Substitutions in a minibinder against 7,8-dihydroneopterin aldolase

The target was 7,8-dihydroneopterin aldolase from Bacteroidota: MGIIRVEDIRCFAYHGCLEEEGVVGTEFSVDVELKADLSVSAKSDLLADTIDYVAVSRLVQEEMAIRSKLIEHVAQRIIKRLMQDFCSVESSKVVVVKHAAPIYGEVKRVSVTLEAKK

The starting minibinder was: NEQEEREREFNRKFQRIGIKYFRKLKKAKKKGDRGKMLRILREFIREAVRFFRKNPGIPKVVKIEKALRVIRVVEYFGLDTDEAERALDKVLNQ

Co-folded model of the target and the binder:
Amino acid sequence: MGIIRVEDIRCFAYHGCLEEEGVVGTEFSVDVELKADLSVSAKSDLLADTIDYVAVSRLVQEEMAIRSKLIEHVAQRIIKRLMQDFCSVESSKVVVVKHAAPIYGEVKRVSVTLEAKK
Amino acid sequence: NEQEEREREFNRKFQRIGIKYFRKLKKAKKKGDRGKMLRILREFIREAVRFFRKNPGIPKVVKIEKALRVIRVVEYFGLDTDEAERALDKVLNQ
């Protein structure tokens, strides 16, 4: 059993409840952690045997491009696809971070963490 | 790192500018005052241009991305984008 982390996936996106958020947008980042049996790819040294972290990053970008009002809503879409698209994954953790949220006063960032298991 | 933090601060400050002018445009649109909307648009363009000039260490690609946000706001309010495109293109190619 091993862990793959794809961290600080940077996305410009429009998540938020306010009208101006859906037009102006802001910077987000996403961290993904996947727990899976990596023994096959560790032995074979073949890209086909591992979890393709480029595909993970692409998945995140695709979901982040679809506006949600709540960041936990987009986090839920991401984690659902991670568990569906990578059948070898036993559990996953997703952190969605919203940067530059001036609507919240002096708060530099807001984040949501979701976890899923098979 | 120090460059990553500079870019995040630049992005935060620009987002505040964008929110400010979005709200001003929305208020003027509610009143049906297109003349005021055009004056606010010109203020937005001027402030965005000044902000880019004050931050010469920020990569051009980051500034282009912010310029596209200005255009997106202008389009959202149904205003002509030509003035914004010309002014932003000029500052980005200096």

Every structure and every effect on binding described here was a computer prediction, not a measurement.

1. The first variant, p.Glu4Gln, was expected to bind about as well as the starting design, which remained the reference, the best design so far. On the binder's first helix, Glu4 had formed a salt bridge with target Arg10 while sitting near the like charge of target Asp8. Glutamine exchanged both for a hydrogen bond to Asp8, apparently an even trade despite new polar contacts from binder Arg8 and Arg12.

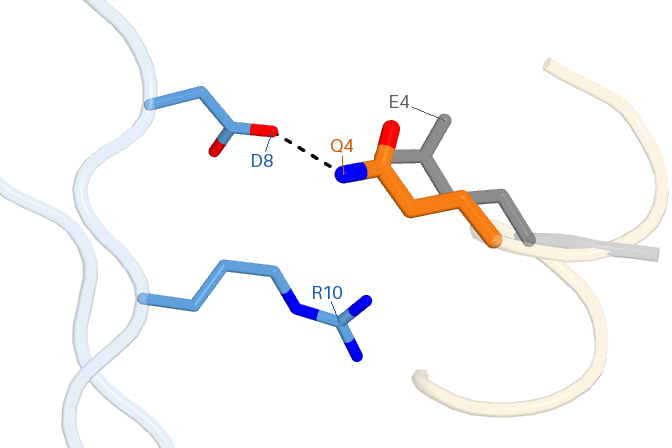
Close-up of p.Glu4Gln, with the old side chain gray, the new one orange, and target Asp8 and Arg10 blue. Dashes in these pictures mark polar contacts in a single prediction; the text goes by what most predictions agree on, which may be fewer bonds.

2. Combining p.Gln15Lys with p.Glu65Asn was expected to give a weaker binder, and neither was kept. Lys15 still lay against target Thr26 but lacked glutamine's hydrogen bond to the backbone of target Ala100. Asn65, on the third helix, only grazed target Phe12 and Glu27. The missing bond may have mattered, though neither substitution was tested alone.

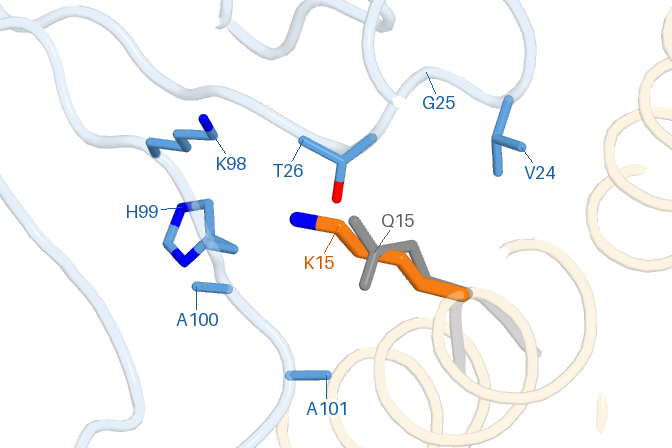
Close-up of p.Gln15Lys, with target residues including Thr26 and Ala100.

3. A much weaker binder was expected from p.Arg12Ile with p.Val73Trp, so the reference stood. Binder position 12 shifted its contact from target Ala100 to His99. Trp73 pressed against target Val23 and Val24, which valine had only brushed, while binder Arg72 lost its packing and backbone hydrogen bond with Val23. The bulky indole may have displaced its neighbor, but its effect was not isolated.

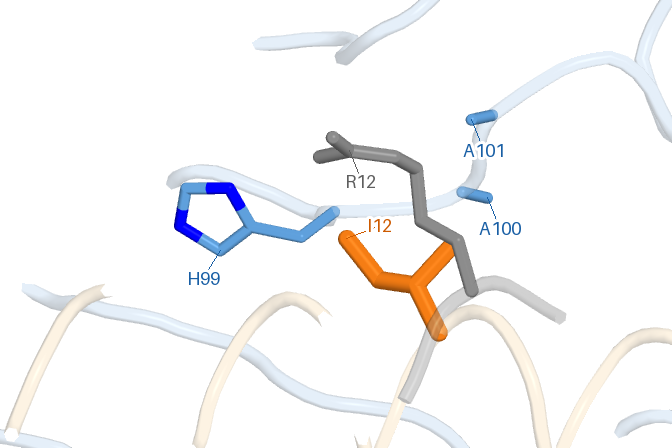
Close-up of p.Arg12Ile beside target His99, Ala100 and Ala101.

4. With p.Glu4Met, expected binding was essentially unchanged, and Glu4 stayed. Methionine gave up the salt bridge to target Arg10 and scarcely reached Asp8, while binder Glu5 and Arg8 gained bridges to target Arg109 and Glu27, respectively. Again, the charge at position 4 seemed dispensable.

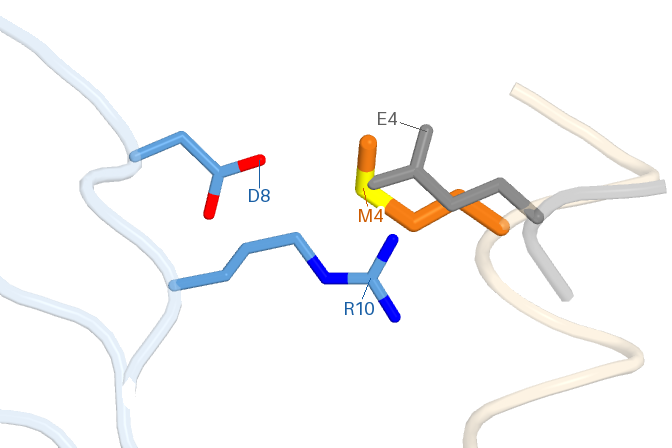
Close-up of p.Glu4Met beside target Asp8 and Arg10.

5. The variant carrying p.Asn11His and p.Arg16His was expected to be a weaker binder and was dropped. His11 skimmed target Glu27 as asparagine had, and His16 met target Ile103, whereas arginine had no lasting partner. These contacts did not explain the decline.

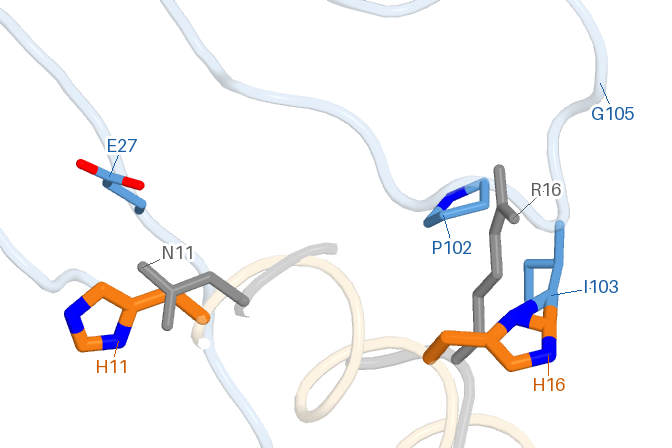
Close-up of p.Asn11His and p.Arg16His with target Glu27, Pro102, Ile103 and Gly105.

6. The substitution p.Gly18Ala was expected to make a stronger binder, and this variant became the reference. Glycine had hardly reached target Val24; alanine's methyl group rested against it, and binder Gln15 gained a hydrogen bond to the backbone of target Gly25. Alanine plausibly filled a small hydrophobic gap and steadied the first helix.

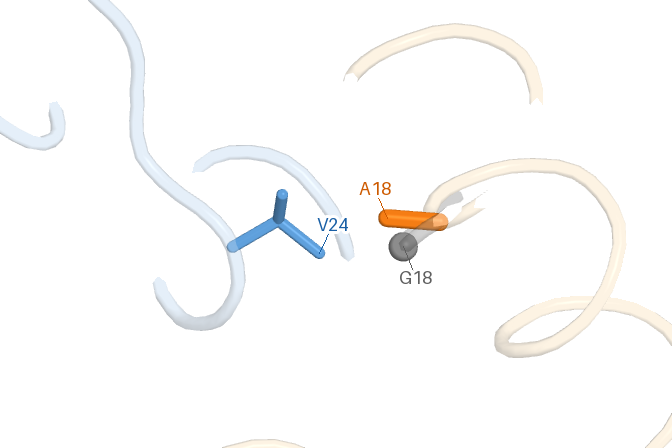
Close-up of p.Gly18Ala beside target Val24.

7. Together, p.Ala18Val and p.Arg72Met gave what was expected to be a weaker binder, and both were discarded. Valine preserved the contact with target Val24. Arg72 had lain against target Tyr14 and Val23 and hydrogen-bonded to the Val23 backbone, whereas methionine merely brushed Val23. Losing that anchor was a likely cost, although a branched valine might also have suited the helix poorly.

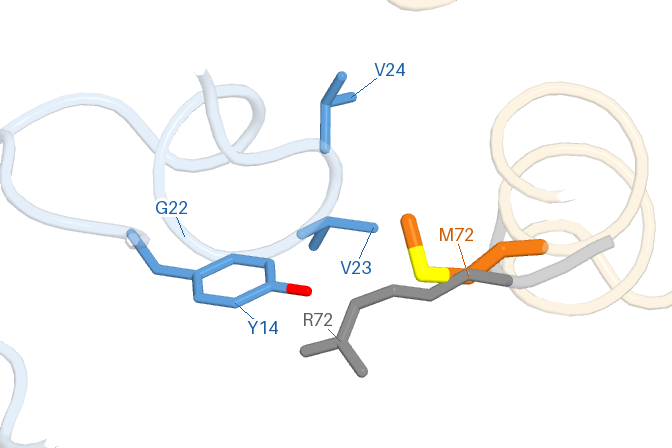
Close-up of p.Arg72Met with target Tyr14, Gly22, Val23 and Val24.

8. Pairing p.Glu5Arg with p.Arg12Lys was also expected to yield a weaker binder, leaving the reference in place. Position 5 had no stable target contact before or after. Lys12 retained target Ala100 but lost arginine's packing against Lys108, and binder Arg8 came away from target His99. Reduced packing along this loop may have contributed, with the responsible substitution unresolved.

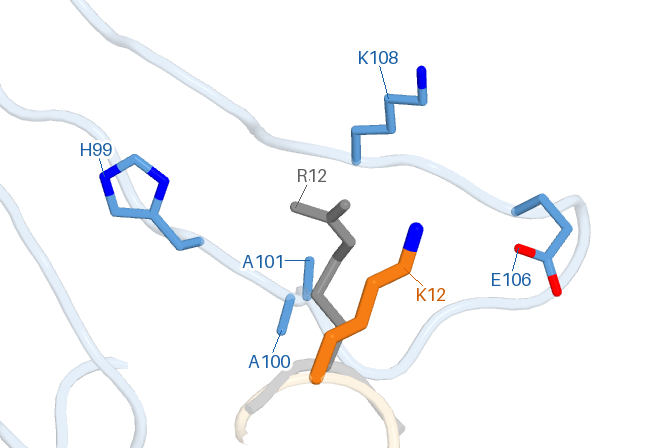
Close-up of p.Arg12Lys, with target residues including His99, Ala100 and Lys108.

9. For p.Phe22Ile with p.Tyr76Asn, the expectation was a far weaker binder, and the pair was dropped. Both aromatic rings had covered target Glu19 and Val23, with Phe22 also reaching Glu20 and Tyr76 hydrogen-bonding to Glu19. The variant could not be placed reliably on the target, so its contacts were unknown.

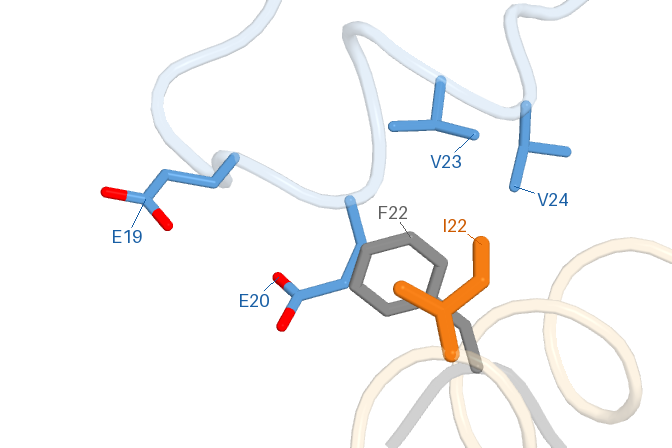
Close-up of p.Phe22Ile with target Glu19, Glu20, Val23 and Val24.

10. On its own, p.Phe22Asn was expected to produce a far weaker binder, so Phe22 stayed. Again no dependable arrangement of the complex emerged, but this time one position was responsible. A small polar amide presumably could not replace the broad hydrophobic ring lying across target Glu19, Glu20 and Val23.

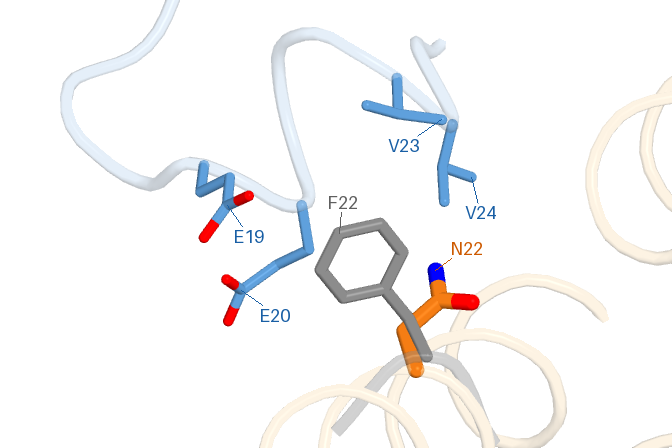
Close-up of p.Phe22Asn, laid onto the reference's pose, with target Glu19, Glu20, Val23 and Val24.

11. The p.Tyr76His variant was expected to be a weaker binder and was set aside. Histidine kept the hydrogen bond to target Glu19 and the contact with Val23, but no longer packed against Glu19; binder Arg12 also lost its packing with target Lys108. Tyrosine's larger ring therefore seemed to offer more than a hydrogen bond.

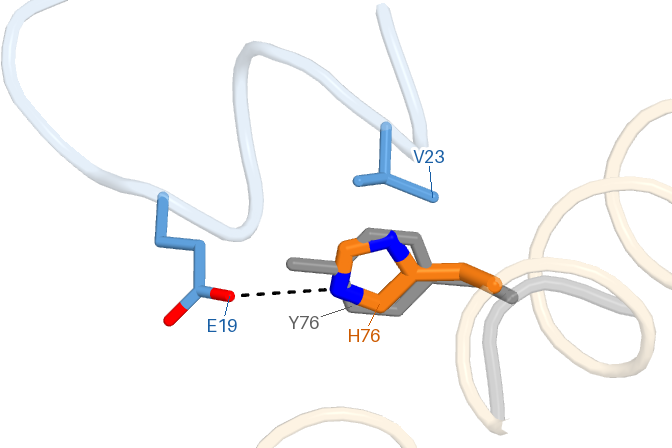
Close-up of p.Tyr76His beside target Glu19 and Val23.

12. A comparable binder was expected from p.Arg69Val, and the reference did not change. On the third helix, Arg69 had leaned on target Phe12 and hydrogen-bonded to Tyr14. Valine instead met target Val24, while binder Asn11 gained a hydrogen bond to target Glu27. Gains and losses apparently balanced.

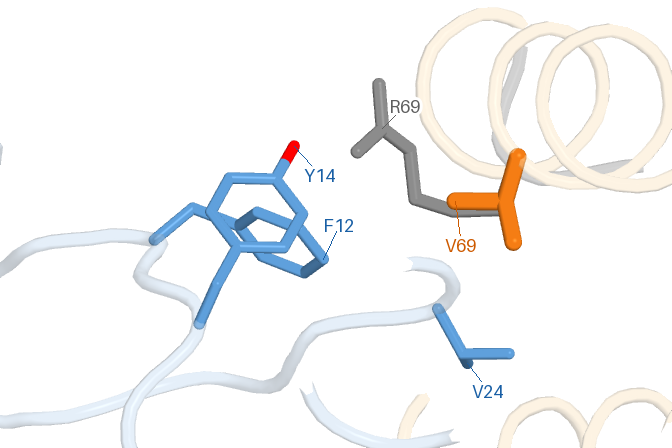
Close-up of p.Arg69Val with target Phe12, Tyr14 and Val24.

13. The substitution p.Leu92Val left expected binding about the same and was not retained. Neither side chain at this fourth-helix position made lasting contact with the target, which probably explained the indifference.

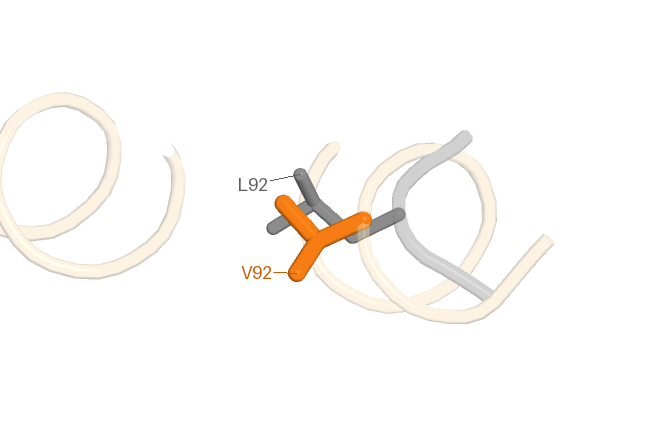
Close-up of p.Leu92Val, with no target residue near enough to be drawn.

14. With p.Glu65Gln, the design was expected to be a stronger binder and became the reference. Glu65 had sat near the negative charge of target Glu27; neutral glutamine settled against target Phe12. Elsewhere, binder Arg12 gained a hydrogen bond to the backbone of target Lys108, and binder Gln15 lost its bond to target Gly25. Less repulsion and better packing offered a plausible explanation. The shorter Asn65 of variant 2 had also removed the charge, but hardly reached Phe12 and came with another substitution.

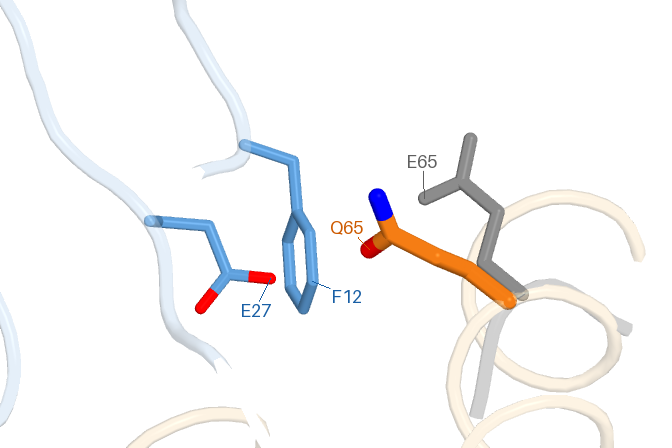
Close-up of p.Glu65Gln beside target Phe12 and Glu27.

15. Introducing p.Ala18Phe and p.Arg23Tyr was expected to give a much weaker binder, and neither was kept. No trustworthy bound structure was obtained. Phenylalanine may have been too large for alanine's place against target Val24, and tyrosine could not reproduce Arg23's salt bridge to target Glu20. Either or both could have been responsible.

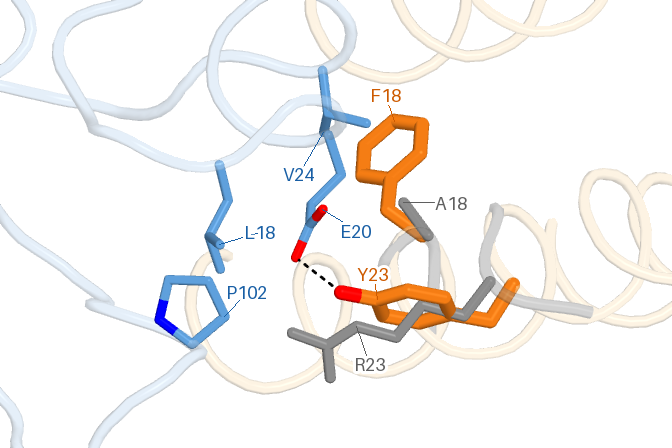
Close-up of p.Arg23Tyr and p.Ala18Phe with target Leu18, Glu20, Val24 and Pro102.

16. The combination of p.Gln15His and p.Arg69Val was expected to be a stronger binder and took over as the reference. Where Gln15 had contacted target Ala100, histidine spread across Ala100, Ala101 and Pro102. Val69 again traded target Phe12 and Tyr14 for Val24, and binder Arg12 lost its Ala100 contact and its bond to the Lys108 backbone. Because p.Arg69Val alone had been neutral, histidine seemed the likelier source of the gain, although that earlier test predated Gln65.

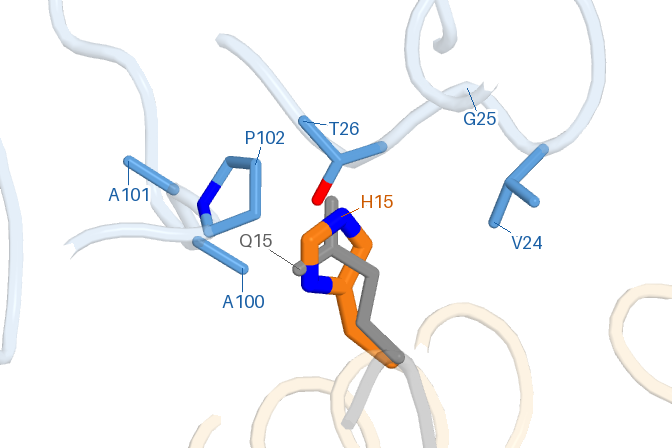
Close-up of p.Gln15His, with target residues including Ala100, Ala101 and Pro102.

17. A weaker binder was expected from p.His15Ile, so histidine stayed. Isoleucine touched target Phe12, Val24, Thr26 and Ala100 but let go of Ala101 and Pro102. Even added packing from binder Arg12 and Phe22 did not compensate, suggesting that a flat ring along this loop suited the site better than a branched hydrophobic side chain.

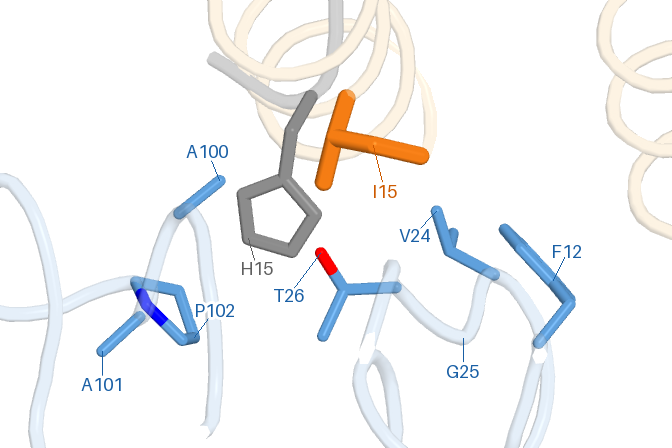
Close-up of p.His15Ile, with target residues including Phe12, Val24, Thr26, Ala100 and Pro102.

The best design overall was variant 16, carrying p.Gln15His, p.Gly18Ala, p.Glu65Gln and p.Arg69Val. Its interface was modelled with confidence, and it was expected to be a far stronger binder than the starting design.

Its sequence was: NEQEEREREFNRKFHRIAIKYFRKLKKAKKKGDRGKMLRILREFIREAVRFFRKNPGIPKVVKIQKALVVIRVVEYFGLDTDEAERALDKVLNQ

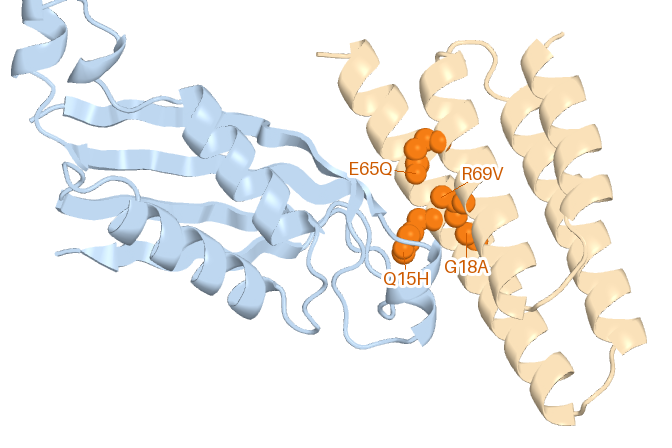
The whole final complex, with the target pale blue, the binder pale orange and side chains that differ from the start as orange spheres.

The predictions favored a binder whose first and third helices gathered around target Val23 and Val24. They favored large aromatic rings at binder positions 22 and 76, across target Glu19 and Val23; a small alanine at 18, against Val24; histidine at 15, along the loop from Ala100 to Pro102; and neutral glutamine at 65, beside Phe12. Binder Arg72, bonded to the target backbone, Arg23, paired with target Glu20, and Arg12, against target Lys108, looked worth keeping, though each was replaced only alongside another substitution. Binder positions 4, 69 and 92 tolerated the replacements tried.

The predictions argued against shrinking either aromatic residue, removing the ring at position 15, or leaving a negative charge next to target Glu27. Less certainly, since the evidence came from paired substitutions, they also discouraged bulky side chains at binder positions 18 and 73.